# A helical minibinder on the β-sheet of a DUF2218 protein

The starting design was an 88-residue helical minibinder that lay across the β-strands of its target, a DUF2218 domain-containing protein from Corynebacterium.

Target sequence: MYGVSMSETVTSTARVRLSSPGRCGKRLAAHFAQTIDATWDSDGSKGLFKFPDATCDVIGTDGVLMFSVEGPRDGVEEAERQVATRLIHIANEDDVVVEWLRGGETVARFSRDSA

Starting design: NRPMTQAEINAIAEMVLQVAHRMFLRVNRDSPQKVRLTREIFADPEFRERARQKVEELVRAGITDYFVLLEAVQKMTQKALKEALARA

A model of the two together, with the target as the first chain:
Amino acid sequence: MYGVSMSETVTSTARVRLSSPGRCGKRLAAHFAQTIDATWDSDGSKGLFKFPDATCDVIGTDGVLMFSVEGPRDGVEEAERQVATRLIHIANEDDVVVEWLRGGETVARFSRDSA
Amino acid sequence: NRPMTQAEINAIAEMVLQVAHRMFLRVNRDSPQKVRLTREIFADPEFRERARQKVEELVRAGITDYFVLLEAVQKMTQKALKEALARA
Repeated sequence: MYGVSMSETVTSTARVRLSSPGRCGKRLAAHFAQTIDATWDSDGSKGLFKFPDATCDVIGTDGVLMFSVEGPRDGVEEAERQVATRLIHIANEDDVVVEWLRGGETVARFSRDSA
Repeated sequence: NRPMTQAEINAIAEMVLQVAHRMFLRVNRDSPQKVRLTREIFADPEFRERARQKVEELVRAGITDYFVLLEAVQKMTQKALKEALARA
């Protein structure tokens, strides 16, 4: 019974290059906090977004936001879309690309041109 | 294609630790003893450093698939939990 849920979930990750990771992370959290439990810790440059069917961890470092989204596949795919499209909007930079990887393979890719 | 920086490696390791911690709390939530031991394991700086070193080792060996990195830390965590239970 327990233990099976770990084998039934998927995890997608993204490493997004952009000029202001901390600002973008904070604004992402503020946006999502309107509808879900979403927080940003500015001191640690990290956040946690609890979507209904997925959990997204966010960590900022120099010039990069890193994301991990886990949960049932359909929930993860929806979270991928919501996080990517909002991040691209917030960053407002022409060359921001969010590429989601699962099992080492690209499963989704978002940019301003594909919005 | 581009090598990860040390900062990116440290960030991935931190993310893996946070995700693993949450997964073990969820899986073991019906056992207060296992929940307490899981919290102690993930609060232990020596365990966290061993996990970071394992992630770095794998990344520097060319293994950057997040699922593989997470699984490695999950195995370390399971071993630590098993040992802690044996001492209880």

All structures were computed, and every outcome came from comparing predicted interfaces, with nothing measured experimentally.

The binder's helix 1 made most of the contacts. Its Glu8, Ile12 and Met15 gathered around target Met66, while its Glu14, Arg22 and Arg26 formed salt bridges with target Lys46, Asp57 and Glu70, respectively. From helix 4, binder Tyr66 rested on target Thr11 and Thr13.

1. Changing valine 27 to isoleucine in binder helix 1 left the ranking about the same. Valine had touched target Met6, whereas isoleucine found no stable partner. Elsewhere, binder Glu8 gained contact with target Val64. The starting design remained the running best.

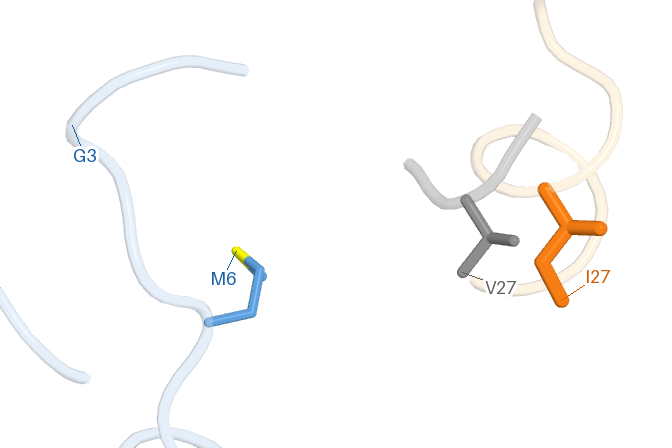
Valine 27 (gray) to isoleucine (orange), with target Gly3 and Met6 in blue. In every panel, a dashed line is a polar contact in that particular model; some don't hold up in repeat predictions, and the text doesn't count them.

2. The substitution of methionine 15 to glycine, also in helix 1, ranked worse. Methionine had spanned target Asp57, Val58, Ile59, Met66, Phe67 and Ser68, and with glycine the binder could not be placed reliably. Removing the side chain probably uncovered this partly nonpolar patch and may also have loosened the helix.

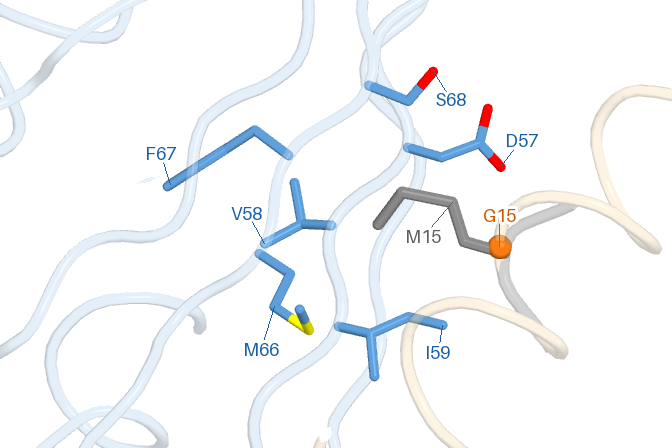
Methionine 15 to glycine, overlaid on the earlier pose, near target Ile59 and Met66.

3. A design changing methionine 4 to valine, in the binder's opening loop, ranked about level with the running best. Methionine had lain against target Arg15, which the shorter valine only grazed, suggesting that this contact contributed little.

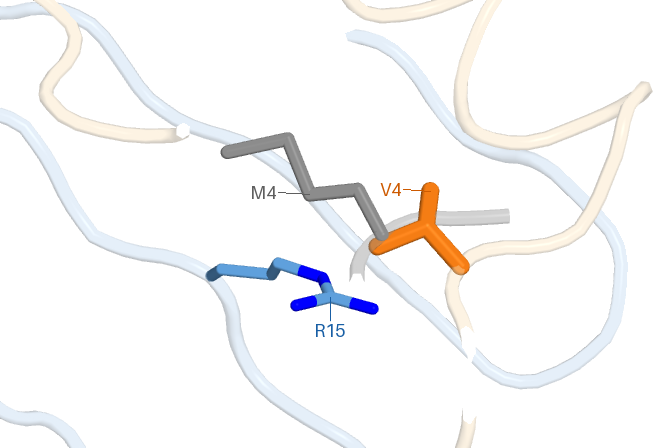
Methionine 4 to valine, beside target Arg15.

4. Changing valine 27 to methionine made no appreciable difference. As with isoleucine, the contact with target Met6 lapsed and binder Glu8 met target Val64. Neither larger side chain found a lasting hold from this part of helix 1.

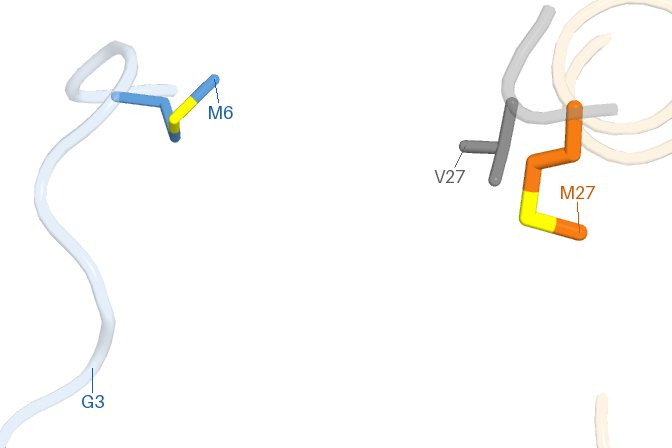
Valine 27 to methionine, with target Gly3 and Met6.

5. With valine 19 to tyrosine in helix 1, the ranking was essentially unchanged. Valine had skimmed target Asp57, Ser68 and Glu70. Tyrosine leaned on Glu70 and hydrogen-bonded to it, while binder Met15 lost contact with target Val58. The new bond may have merely repaid the cost of displacing water from the polar groups.

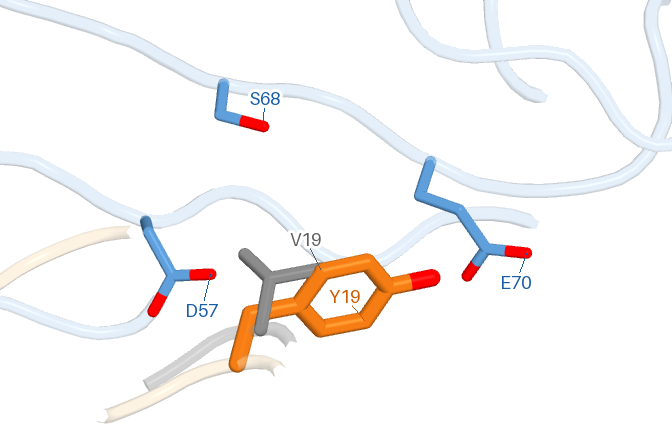
Valine 19 to tyrosine, with target Asp57, Ser68 and Glu70.

6. In helix 4, the substitution of tyrosine 66 to threonine ranked about the same. The ring had covered target Thr11 and Thr13, but the threonine design's position on the target was uncertain, so contacts could not explain the tie.

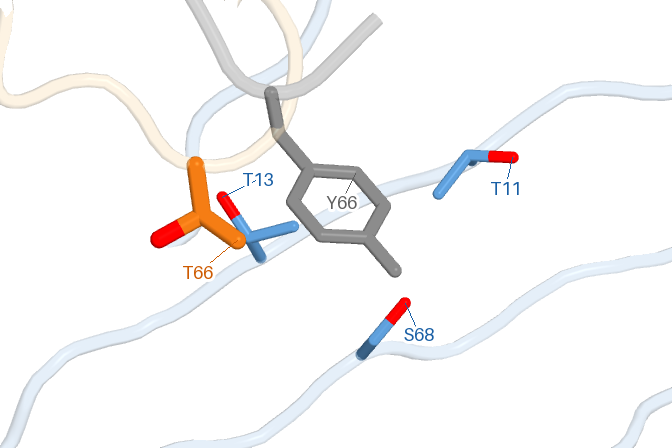
Tyrosine 66 to threonine, with target Thr11, Thr13 and Ser68.

7. Changing aspartate 65 to asparagine, in the loop before helix 4, scarcely affected the ranking. Aspartate had rested against target Gly103, and asparagine only brushed Gly103 and Gly104. The negative charge appeared dispensable here.

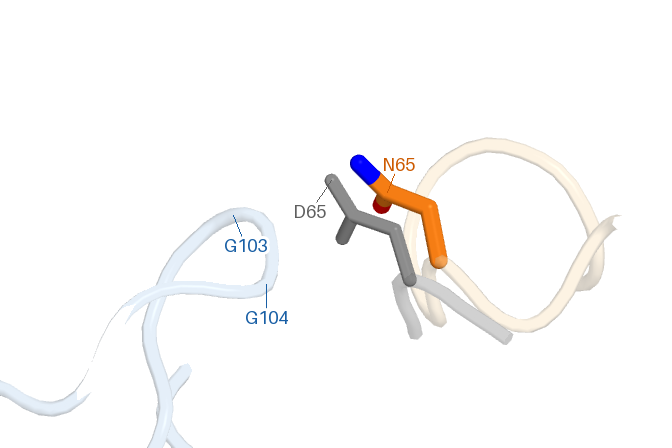
Aspartate 65 to asparagine, beside target Gly103 and Gly104.

8. A design changing methionine 15 to glutamate ranked worse. Methionine's broad contact across the strands gave way to an uncertain arrangement. A carboxylate was probably ill suited to a site bordered by the target's nonpolar Ile59 and Met66 and acidic Asp57.

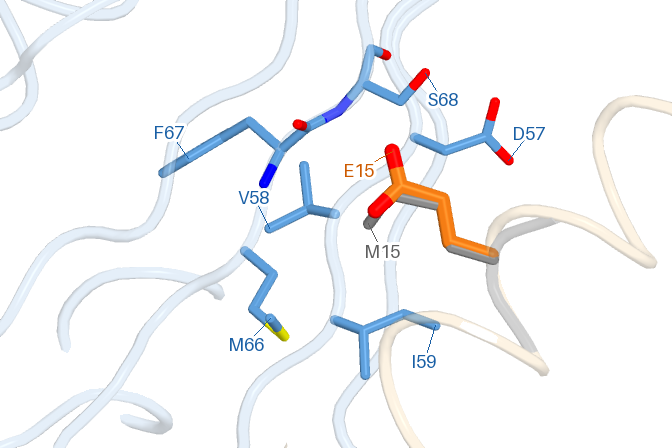
Methionine 15 to glutamate, overlaid on the earlier pose, near target Asp57, Ile59 and Met66.

9. The substitution of glutamine 18 to asparagine in helix 1 ranked far better. Glutamine had made only glancing contact with target Lys46, Asp57 and Ile59, whereas asparagine hydrogen-bonded to Asp57. Binder Ala7 and Ala11 also settled against target Thr61 and Ile59, respectively, although binder Met15 lost target Val58. Shorter by one methylene, the side chain may have aligned its amide with the carboxylate while letting the helix sit closer. This design became the running best, and Asn18 was carried forward.

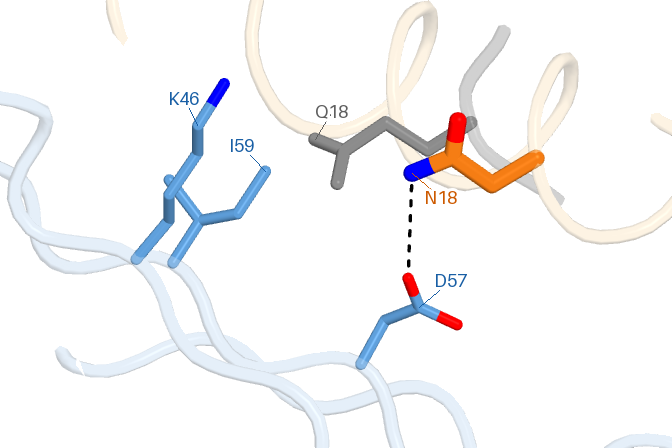
Glutamine 18 to asparagine, with target Lys46, Asp57 and Ile59.

10. With Asn18 in place, methionine 15 to glutamate ranked far worse than the running best. Methionine had still covered target Asp57, Ile59, Met66, Phe67 and Ser68, and glutamate again yielded no dependable placement. The nearby asparagine apparently could not compensate for the loss of this packing.

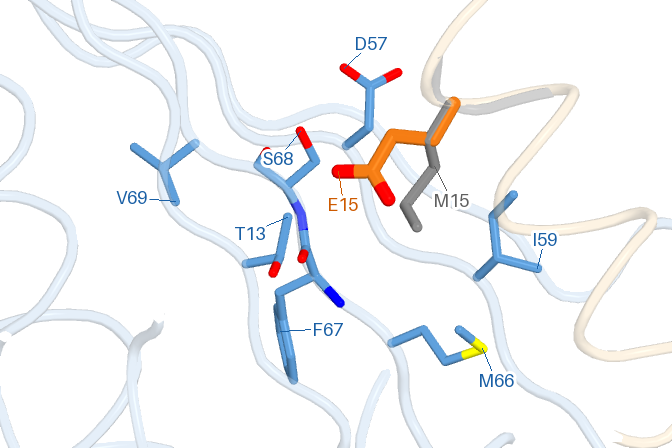
Methionine 15 to glutamate, overlaid on the earlier pose, near target Asp57, Ile59, Met66 and Ser68.

11. Changing methionine 15 to aspartate also ranked far worse, leaving the binder's position in doubt. Aspartate carried the same charge as glutamate, with less reach toward the patch methionine had covered. Its low helix propensity may have added to the cost.

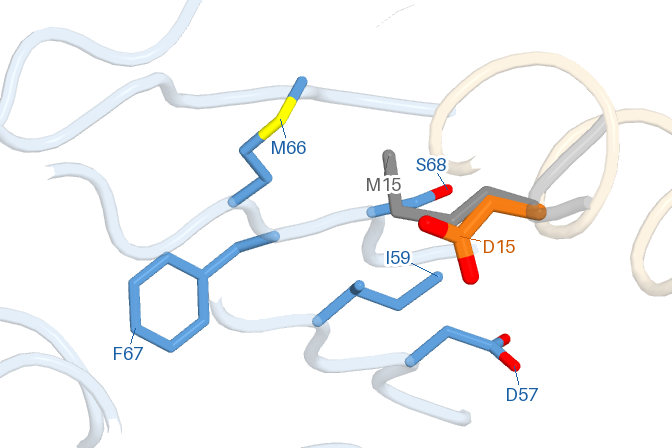
Methionine 15 to aspartate, overlaid on the earlier pose, near target Asp57, Ile59 and Met66.

12. The design changing methionine 15 to lysine ranked far worse as well, and no reliable arrangement emerged. Lysine offered similar length and a charge complementary to target Asp57, so repulsion alone could not account for the results at this position. The likelier common cause was the loss of methionine's uncharged, nonpolar bulk.

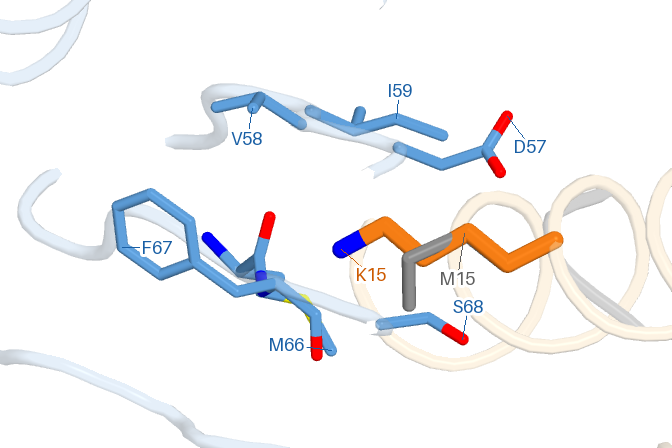
Methionine 15 to lysine, overlaid on the earlier pose, near target Asp57, Ile59 and Met66.

13. Farther along helix 1, arginine 22 to serine ranked far worse. In the running best, arginine had lain against target Thr55 and formed salt bridges with both Asp57 and Glu70. The serine design could not be positioned with confidence. Presumably a short, neutral side chain could not link these acids on neighbouring strands.

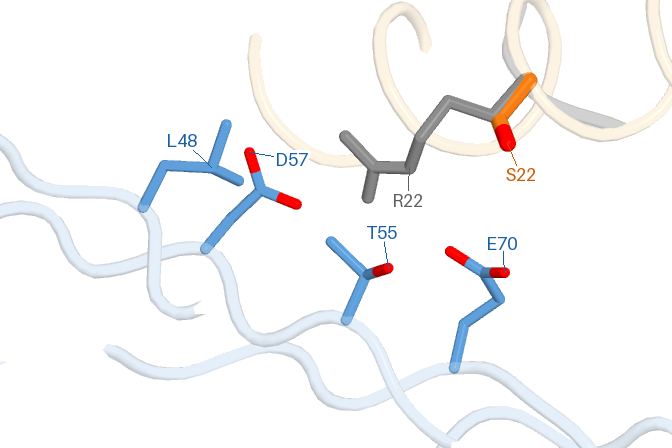
Arginine 22 to serine, overlaid on the earlier pose, near target Thr55, Asp57 and Glu70.

14. Changing arginine 22 to histidine ranked worse. Histidine touched target Leu48 and Thr55 and hydrogen-bonded to Asp57, but the salt bridges disappeared. Binder Met15, Met23 and Phe67 gained contacts with target Val58, Glu70 and Thr11, respectively, while binder Met4, Ala7 and Glu8 lost theirs with target Arg15, Thr61 and Met66. The mostly neutral ring seemed only a partial replacement for arginine's reach and charge, and Arg22 stayed.

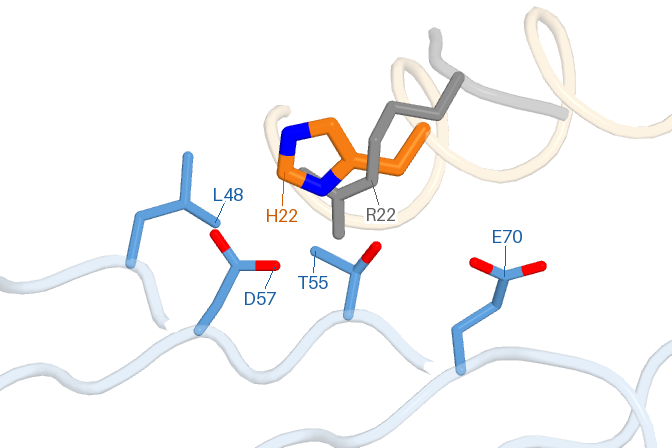
Arginine 22 to histidine, with target Leu48, Thr55, Asp57 and Glu70.

15. In helix 4, tyrosine 66 to phenylalanine ranked far better. Tyrosine in the running best had covered target Thr11 and Thr13 and hydrogen-bonded to target Ser68. Phenylalanine kept the packing and gave up the bond. Burying the hydroxyl may have cost more than the bond returned, while a plain ring suited the threonine methyl groups. The earlier threonine substitution, made before Asn18 was present, had offered a hydroxyl and no ring. Phe66 joined Asn18 in the running best.

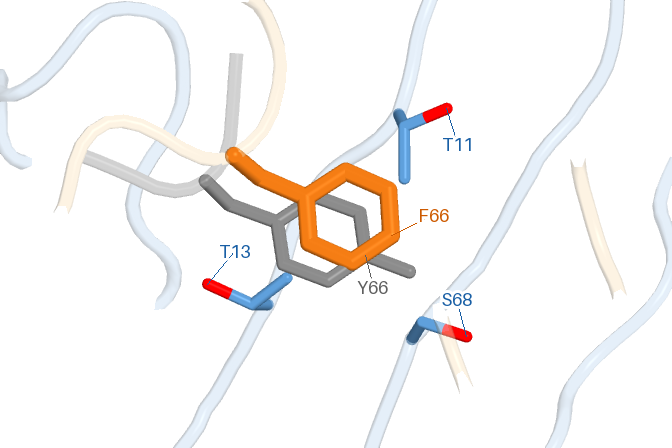
Tyrosine 66 to phenylalanine, with target Thr11, Thr13 and Ser68.

16. At the adjacent binder position, phenylalanine 67 to asparagine ranked better and was kept. Phenylalanine had made no consistent contact with the target, and asparagine only lightly touched target Thr11 and Gly103. These contacts did not explain the gain, though a smaller polar residue may have suited the rim of the interface.

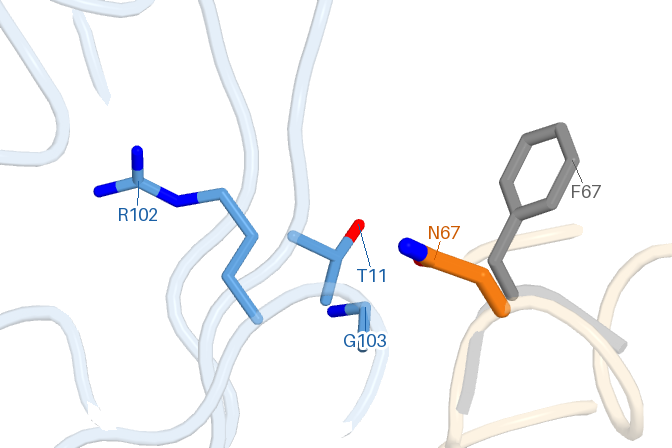
Phenylalanine 67 to asparagine, with target Thr11, Arg102 and Gly103.

The best design overall combined glutamine 18 to asparagine, tyrosine 66 to phenylalanine and phenylalanine 67 to asparagine. It ranked far better than the starting design, and its interface was predicted with confidence.

Final design: NRPMTQAEINAIAEMVLNVAHRMFLRVNRDSPQKVRLTREIFADPEFRERARQKVEELVRAGITDFNVLLEAVQKMTQKALKEALARA

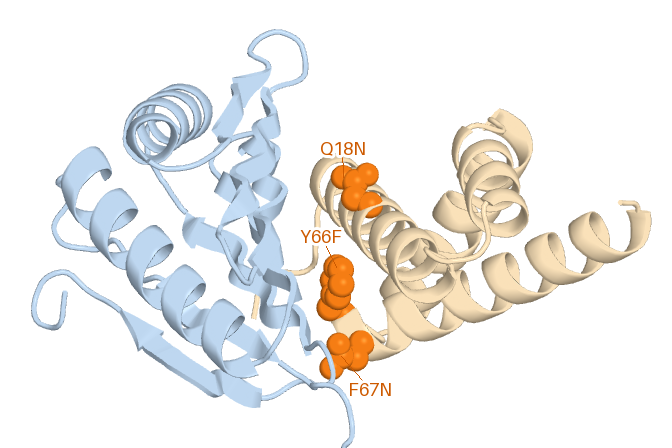
The final complex, with the target pale blue, the binder pale orange and the substituted side chains as orange spheres.

Against this target, the predictions favored an interface carried by binder positions 15, 18, 22 and 66. On helix 1, they preferred nonpolar Met15 over target Ile59 and Met66, the short amide of Asn18 at target Asp57, and the long, positive Arg22 between target Asp57 and Glu70. On helix 4, they preferred the hydroxyl-free ring of Phe66 over target Thr11 and Thr13, with polar Asn67 beside it. The substitutions tried at binder positions 4, 19, 27 and 65 made little difference. The choices to avoid, by these predictions, were glycine or a charged residue at position 15 and a shorter, largely neutral residue at position 22.